The surface of the target that this binder covers is a mixed one. Greasy side chains from two helices and a neighbouring strand form its middle, while lysines, acidic residues and exposed backbone groups sit around and between them. A good partner has to fill the greasy parts snugly and answer the polar ones. The target is the ribonuclease VapC from a member of the Microgenomates group; VapC proteins are typically the toxin half of bacterial toxin-antitoxin pairs.

The structures here are modelled, and every effect on binding is a computed estimate of the interface, not a laboratory result.

Target sequence: MKTYLIDTDVFIDFFKKRNQAVQLIEHLSTLGDFFVSVITVAELRSGWTGKEGVIYLPKLYDIAQVIPVTKEIAESAGEYRQRYAQQGKRLPTIDLLIAATAILRSCSLVTRNIKHYPMPELDLYREIY

Starting binder sequence: DDDFLEEFSDGTPEGRMLARLLLLIIRYVAYKRWFRAQYGTGQTEPLREIDRRVREAAAEIRA

In silico complex, binder last:
């Protein structure tokens, strides 16, 4: 049974009722369980009104387990930032926190922003829409 | 979940259809997550039956 870390862009598309995101979530649910980073929760909430948040957040929590940013995740993200800076690549800290979450929790990361994730340790879901 | 349909529907037939579909998928994913937490992954036949019923319901909603 696989676990999937669903990134912000996919959940945005899902809650906007985009067909490809709905079909993807339905399909992945037959293969495994979903996680969502607390960072993604914050990003989703920032795009919702208070009324929308009251309705949508409980639904999000029903389908995915929220993963906090632990000390271990934060330290790992910092190490990746340093590694890629030494290669001349300035990756956003938020993306590195997401990547570190997926790696440490052995999740497949589901995102449309695959170019933001060059690290070979990360399992990226490749059949994205 | 009547509140969900009211909030996600723009009052058009297409908007209501999409909201019903989204709610169906959310309930389906939540149920399977709950089922696995209760019974583990070794009881696959009840989940396959639910998968089939949900595919049928989704097709009816889209029709």
């Amino acid at each position: 049974m696989k676990t999937y870390l669903i990134d912000t862009d996919v959940f945005i598309d899902f809650f906007k009722k985009r067909n490809q995101a709905v079909q993807l979530i339905e399909h992945l649910s037959t293969l495994g369980d979903f996680f969502v980073s607390v960072i993604t929760v914050a990003e989703l909430r920032s795009g919702w009104t208070g009324k929308e948040g009251v309705i949508y957040l409980p639904k999000l929590y029903d389908i995915a387990q929220v993963i906090p940013v632990t000390k271990e995740i934060a330290e790992s993200a910092g190490e990746y930032r340093q590694r890629y800076a030494q290669q001349g690549k300035r990756l956003p800290t938020i993306d590195l926190l997401i990547a570190a979450t997926a790696i440490l929790r052995s999740c497949s990361l589901v995102t449309r922003n695959i170019k933001h994730y060059p690290m070979p340790e990360l399992d990226l879901y490749r059949e994205i829409y | 979940d009547d509140d969900f349909l009211e909030e996600f529907s723009d009052g058009t037939p297409e908007g209501r259809m999409l909201a019903r579909l989204l709610l169906l998928i959310i309930r389906y994913v939540a149920y399977k997550r709950w089922f696995r937490a209760q019974y583990g992954t070794g009881q696959t036949e009840p989940l396959r039956e639910i998968d089939r019923r949900v595919r049928e319901a989704a097709a009816e909603i889209r029709a």

The starting binder is a small protein of 63 residues built from three helices. Its second helix lies across the target's Phe14, Ser29, Phe34 and Ile63, with Val29 and Ile26 facing the greasy patch and Arg33 reaching the backbone of Tyr61 and Asp62. Its first helix and the loop after it bring Phe4, Glu7 and Phe8 to the target's Phe15, Lys17, Ile55, Tyr56 and Lys59. Each variant below was compared with the reference, meaning the best design so far.

### Ile25→Leu with Tyr39→Pro

Binder Ile25, on the second helix, packed against the target's Phe14 and Glu26. Tyr39, in the loop that follows, had no steady contact with the target.

Ile25→Leu with Tyr39→Pro vs. the reference, in predicted binding: advantage to the variant, by a plain margin. Both mutations were carried forward into the new reference.

Leu25 kept the same two partners and Pro39 still touched nothing. Small contacts shifted elsewhere, some gained and some lost, so the contacts don't explain the gain. Leucine generally suits a helix better than isoleucine, which may have helped, but the two mutations were not separated.

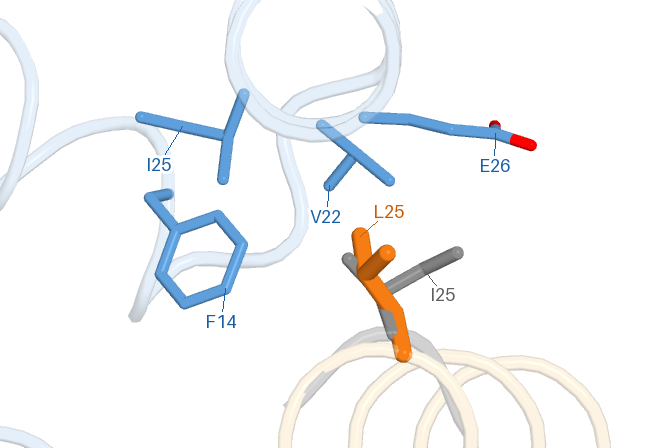
Binder Ile25→Leu, old side chain gray and new one orange, beside the target's Phe14, Val22, Ile25 and Glu26 in blue. These views use one predicted model apiece and draw its polar contacts as dashes; the text counts only contacts that most of the models share.

### Phe8→Tyr

Binder Phe8 sits in the loop after the first helix. Its ring lay against the target's Phe15, Lys17 and Tyr56, and its backbone hydrogen-bonded to Lys17. The mutation adds one hydroxyl group to the ring.

With Phe8→Tyr, the binder's complex with the target was predicted to form less readily. The reference kept Phe8.

Tyr8 held the same packing partners and its side chain gained hydrogen bonds to the backbone of the target's Phe15 and Lys16. More contacts thus came with a poorer prediction. One possible reason is the cost of burying a polar hydroxyl among largely greasy neighbours.

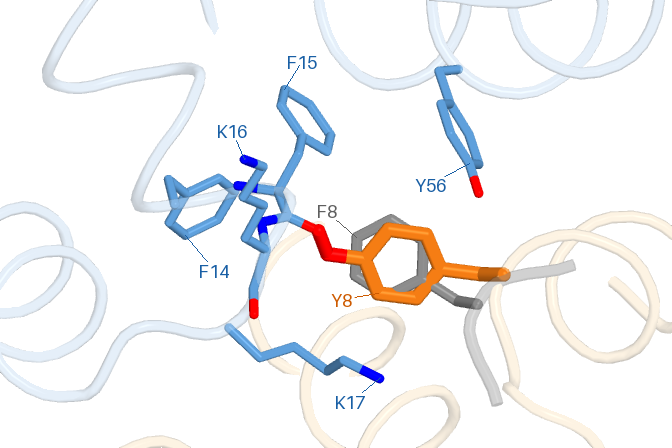
Binder Phe8→Tyr near the target's Phe14, Phe15, Lys16, Lys17 and Tyr56.

### Val29→Trp with Ala30→Met

These neighbours lie on the second helix. Val29 packed on the target's Ser29, Phe34 and Ile63, and Ala30 rested against Asp62. Both replacements are much bulkier.

Against the reference, Val29→Trp with Ala30→Met was predicted to leave a much poorer binder. Neither mutation was kept.

The model gave no reliable placement for the variant, so its contacts can't be read. Two larger side chains where small ones had fitted closely may simply have lacked room, though either could have been the main problem.

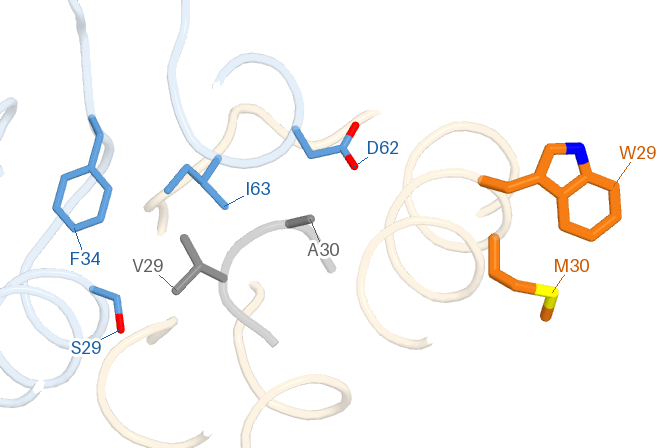
Binder Val29→Trp and Ala30→Met, laid onto the earlier design's pose, with the target's Ser29, Phe34, Asp62 and Ile63.

### Val29→Glu

The same Val29, still packed on the target's Ser29, Phe34 and Ile63, was exchanged for a negatively charged side chain.

Mutation: Val29→Glu; predicted binding: greatly weakened relative to the reference. Valine stayed.

Again no trustworthy arrangement of the complex emerged. This time the mutation stood alone, so the loss belongs to position 29. A charge is a poor match for Phe34 and Ile63, which is the likely reason.

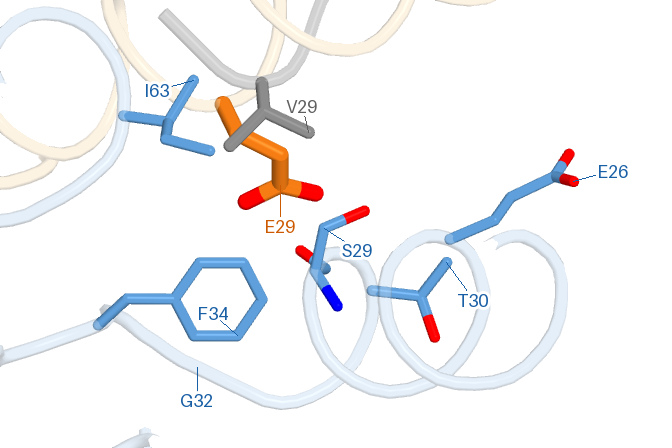
Binder Val29→Glu, laid onto the earlier design's pose, with the target's Glu26, Ser29, Thr30, Gly32, Phe34 and Ile63.

### Tyr28→Asn with Arg33→Trp

Tyr28 only brushed the target's Ser29. Arg33, further along the second helix, did more: its side chain hydrogen-bonded to the backbone of Tyr61 and Asp62 and packed on Gln65.

Tyr28→Asn with Arg33→Trp vs. the reference, in predicted binding: a large advantage to the reference. Both original residues remained.

The modelled complex was too uncertain to show new contacts. Tryptophan carries no positive charge and has far less hydrogen-bonding capacity than arginine, so losing Arg33's polar links is a plausible cause. The pairing with Tyr28→Asn leaves this unproven.

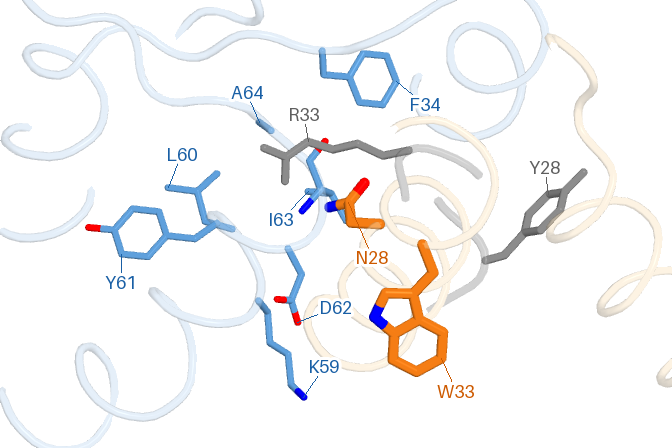
Binder Arg33→Trp and Tyr28→Asn, laid onto the earlier design's pose, with the target's Phe34, Lys59, Leu60, Tyr61, Asp62, Ile63 and Ala64.

### Ile26→Phe with Arg33→Ile

Binder Ile26 packed on the target's Phe14, Lys59 and Ile63, in the middle of the second helix's contact face. Arg33 held the backbone of Tyr61 and Asp62, as before. One mutation enlarges a greasy side chain; the other replaces a charged one with a greasy one.

If the binder underwent Ile26→Phe with Arg33→Ile, its complex with the target was predicted to form far less readily. The reference was unchanged.

No dependable pose was found. Isoleucine's side chain cannot hydrogen-bond, so Arg33's links would have been lost here too, but the bulkier Phe26 may have contributed.

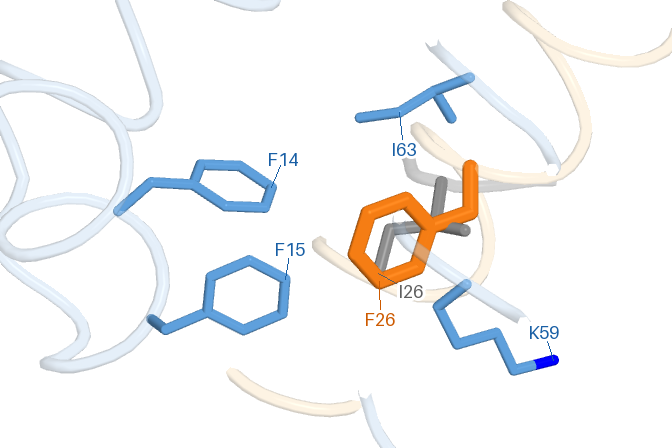
Binder Ile26→Phe near the target's Phe14, Phe15, Lys59 and Ile63.

### Asp3→Pro

Asp3, near the start of the first helix, packed against the target's Ile55. Proline is uncharged and has a stiffer backbone.

Against the reference, Asp3→Pro was predicted to leave a much poorer binder. Asp3 stayed in place.

The variant's position on the target could not be modelled with confidence. One modest contact seems too little to explain so large a loss. Proline's rigidity may have disturbed the start of the helix, but the contacts can't confirm it.

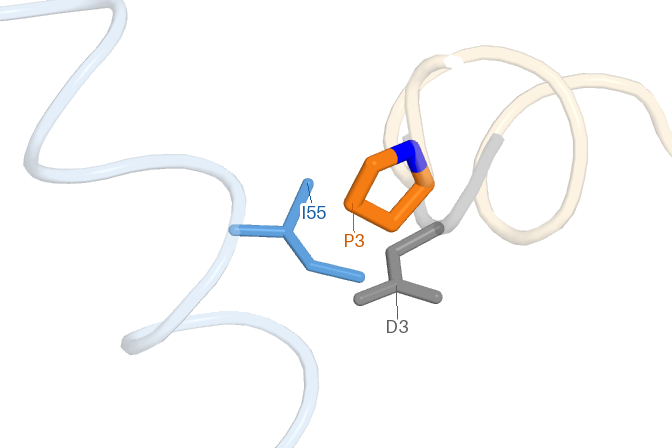
Binder Asp3→Pro beside the target's Ile55.

### Ser9→Ile with Val29→Ala

Ser9, in the loop after the first helix, made only marginal contact with the target's Lys17. Val29 still filled the space by Ser29, Phe34 and Ile63. Here the serine became large and greasy, and the valine was trimmed to alanine.

Mutations: Ser9→Ile with Val29→Ala; predicted binding: greatly weakened relative to the reference. Neither was carried forward.

With no settled pose, new contacts can't be described. Alanine would fill less of the greasy space than valine, a reasonable partial explanation, but the share due to Ile9 is unknown.

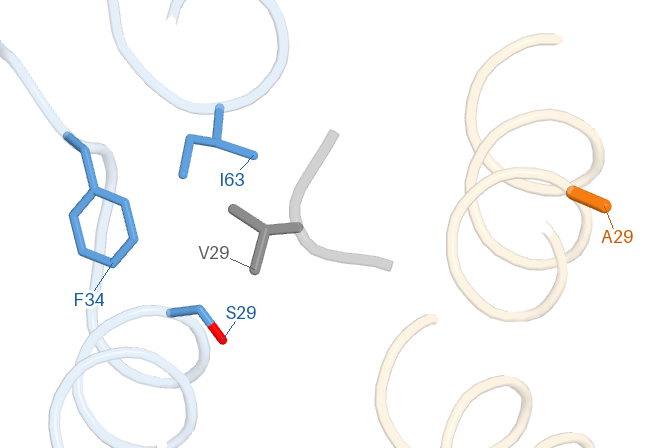
Binder Val29→Ala, laid onto the earlier design's pose, with the target's Ser29, Phe34 and Ile63.

### Asp1→Glu with Leu22→Ala

Asp1, at the binder's very beginning, formed a salt bridge with the target's Lys59. Leu22, on the second helix, packed on Phe14. The first mutation keeps the charge on a longer side chain; the second shortens a greasy one.

Asp1→Glu with Leu22→Ala vs. the reference, in predicted binding: a plain advantage to the variant. Both mutations joined the reference.

Glu1 lost the salt bridge and made no steady contact, while Ala22 still touched Phe14. The larger change was at binder Phe4, which gave up Ile55 but gained packing on the target's Phe15 and Lys17, plus a hydrogen bond from its backbone to Lys17. Phe8 lost its packing on Phe15 and its own backbone bond to Lys17. The better-placed Phe4 may account for the gain, though neither mutation can be credited alone.

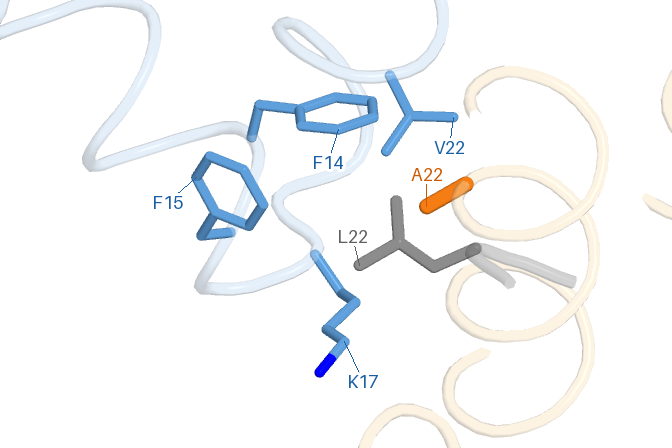
Binder Leu22→Ala near the target's Phe14, Phe15, Lys17 and Val22.

### Phe4→His with Glu7→Ile

Phe4 now packed on the target's Phe15, Lys17, Tyr56 and Lys59, with its backbone bonded to Lys17. One helical turn on, Glu7 packed on Glu52, Ile55 and Tyr56 and also bonded to Lys17 through its backbone, but its negative charge sat close to that of Glu52.

With Phe4→His and Glu7→Ile, the complex was predicted to form far less readily. The reference kept Phe4 and Glu7.

His4 touched only Lys59, by packing and a hydrogen bond, and Ile7 just grazed Ile55. A smaller, more polar ring is a weak substitute for phenylalanine against greasy neighbours, which probably contributed. The two effects remain entangled.

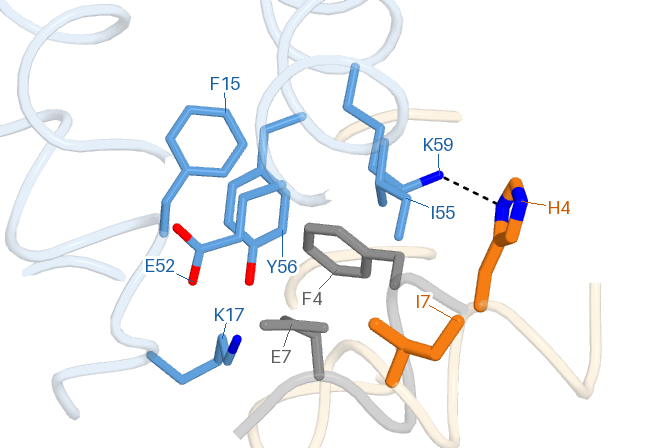
Binder Phe4→His and Glu7→Ile with the target's Phe15, Lys17, Glu52, Ile55, Tyr56 and Lys59.

### Tyr28→Thr with Arg62→Asn

Tyr28 packed on the target's Ser29. Arg62, on the third helix, formed a salt bridge with Glu26.

Against the reference, Tyr28→Thr with Arg62→Asn was predicted to leave the binder about as good as before. Without a gain, the mutations were not adopted.

Thr28 lost steady contact, and Asn62 exchanged the salt bridge for a hydrogen bond to Asn19. Other third-helix residues picked up small contacts, including Arg55 on Glu26. These may have offset the losses, leaving the balance nearly level.

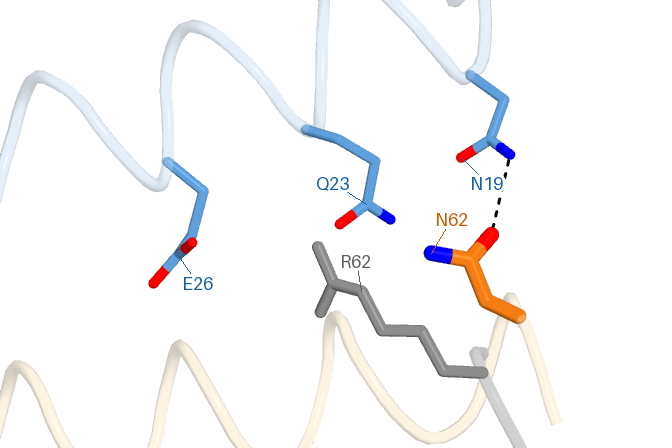
Binder Arg62→Asn near the target's Asn19, Gln23 and Glu26.

### Ala58→Lys

Ala58, also on the third helix, lightly touched the target's Glu26. Lysine brings a positive charge towards that acidic residue.

Mutation: Ala58→Lys; predicted binding: weakened relative to the reference. Ala58 was retained.

Lys58 did form a salt bridge with Glu26, but Arg62 lost the one it had there. The new charge seems to have replaced an existing interaction instead of adding to it, which explains a lack of gain better than it explains the loss.

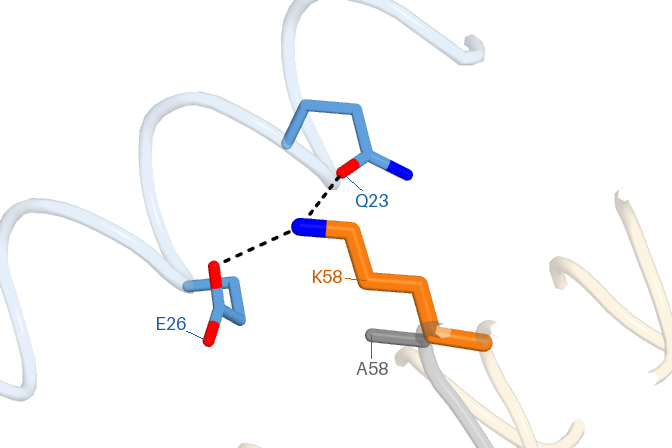
Binder Ala58→Lys near the target's Gln23 and Glu26.

### Glu7→Asn

Glu7 still packed on the target's Glu52, Ile55 and Tyr56, with its backbone bonded to Lys17 and its charge near Glu52. Asparagine is shorter and neutral but still polar.

Glu7→Asn vs. the reference, in predicted binding: a plain advantage to the variant. Asn7 entered the reference.

Asn7 kept only the packing on Ile55, so the gain came despite fewer contacts. Removing a negative charge from beside Glu52 is the likely reason.

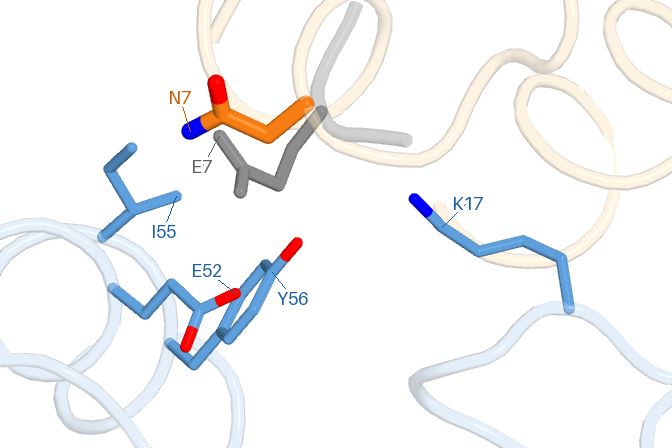
Binder Glu7→Asn near the target's Lys17, Glu52, Ile55 and Tyr56.

### Asn7→Leu

The new Asn7 packed on the target's Ile55. Leucine is also neutral, but greasy and a little larger.

If the binder underwent Asn7→Leu, its complex with the target was predicted to form far less readily. Asn7 stayed.

Leu7 packed on Glu52, Ile55 and Tyr56, more than asparagine had reached. Meanwhile Phe4 lost its packing on Phe15 and Lys17 and its backbone bond to Lys17. The local gain probably cost more than it brought.

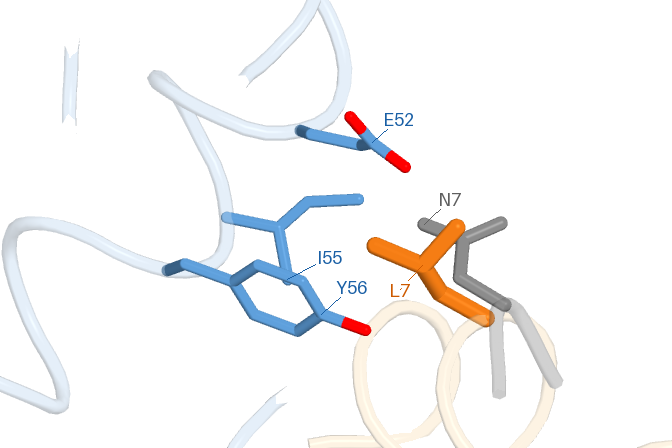
Binder Asn7→Leu near the target's Glu52, Ile55 and Tyr56.

### Phe8→Tyr, on the newer reference

Phe8 now packed on the target's Phe15, Lys16, Lys17 and Tyr56. The hydroxyl was added again, this time with Asn7 alongside.

Against the reference, Phe8→Tyr was predicted to leave a much poorer binder. Phe8 was kept.

Tyr8 hydrogen-bonded to Glu52 but no longer packed on Phe15 or Lys17. As in the earlier background, a new polar bond did not make up for placing a hydroxyl in this largely greasy setting.

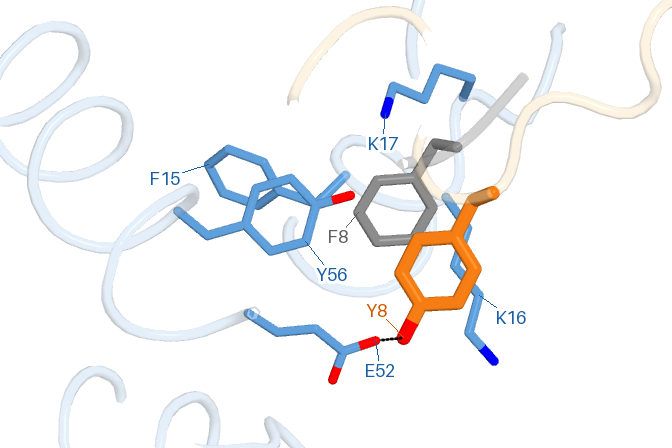
Binder Phe8→Tyr near the target's Phe15, Lys16, Lys17, Glu52 and Tyr56.

### Asn7→Leu with Phe8→Tyr

The two mutations were then combined. Asn7 packed on the target's Ile55, and Phe8 on Phe15, Lys16, Lys17 and Tyr56.

Mutations: Asn7→Leu with Phe8→Tyr; predicted binding: greatly weakened relative to the reference. Neither was adopted.

Leu7 again reached Glu52, Ile55 and Tyr56, and Tyr8's side chain bonded to the backbone of Phe14. Phe4 once more lost Phe15, Lys17 and its backbone bond. The pair did not rescue each other, and the weakened hold of Phe4 is again a likely contributor.

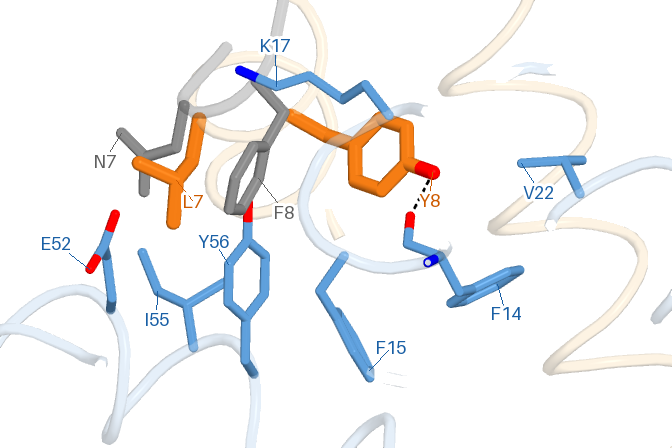
Binder Phe8→Tyr and Asn7→Leu with the target's Phe14, Phe15, Lys17, Val22, Glu52, Ile55 and Tyr56.

### The best design

The best design was the reference carrying Asp1→Glu, Glu7→Asn, Leu22→Ala, Ile25→Leu and Tyr39→Pro. It was predicted to bind far better than the starting binder.

Final binder sequence: EDDFLENFSDGTPEGRMLARLALLLIRYVAYKRWFRAQPGTGQTEPLREIDRRVREAAAEIRA

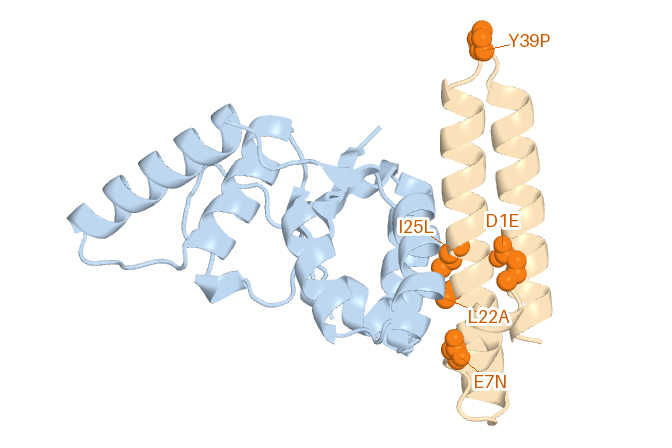
The whole final complex, with the target pale blue, the binder pale orange and the side chains that differ from the start shown as orange spheres.

### What this target wants from a binder

The predictions favor a compact, greasy side chain at position 29, against the target's Phe34 and Ile63. Glutamate failed there on its own; tryptophan and alanine also failed, but only alongside other mutations. Ile26 and Arg33 appear worth keeping, the first for its greasy packing and the second for its hold on the backbone of Tyr61 and Asp62, though neither was tested alone.

On the first helix and its loop, the predictions favor phenylalanine at positions 4 and 8, near the target's Phe15, Lys17 and Tyr56. The case for Phe8 is the firmer, since tyrosine lost in two backgrounds; Phe4 was replaced only in company. Position 7 did best with a small, neutral, polar residue: glutamate sat too near Glu52, and leucine coincided with a loosened Phe4. Proline at position 3 is best avoided.

At the edge, Arg62 can pair with Glu26, but a second positive charge at position 58 did not help. More contacts did not reliably mean better predicted binding. What counted was whether a new side chain suited its surroundings and left its neighbours in place.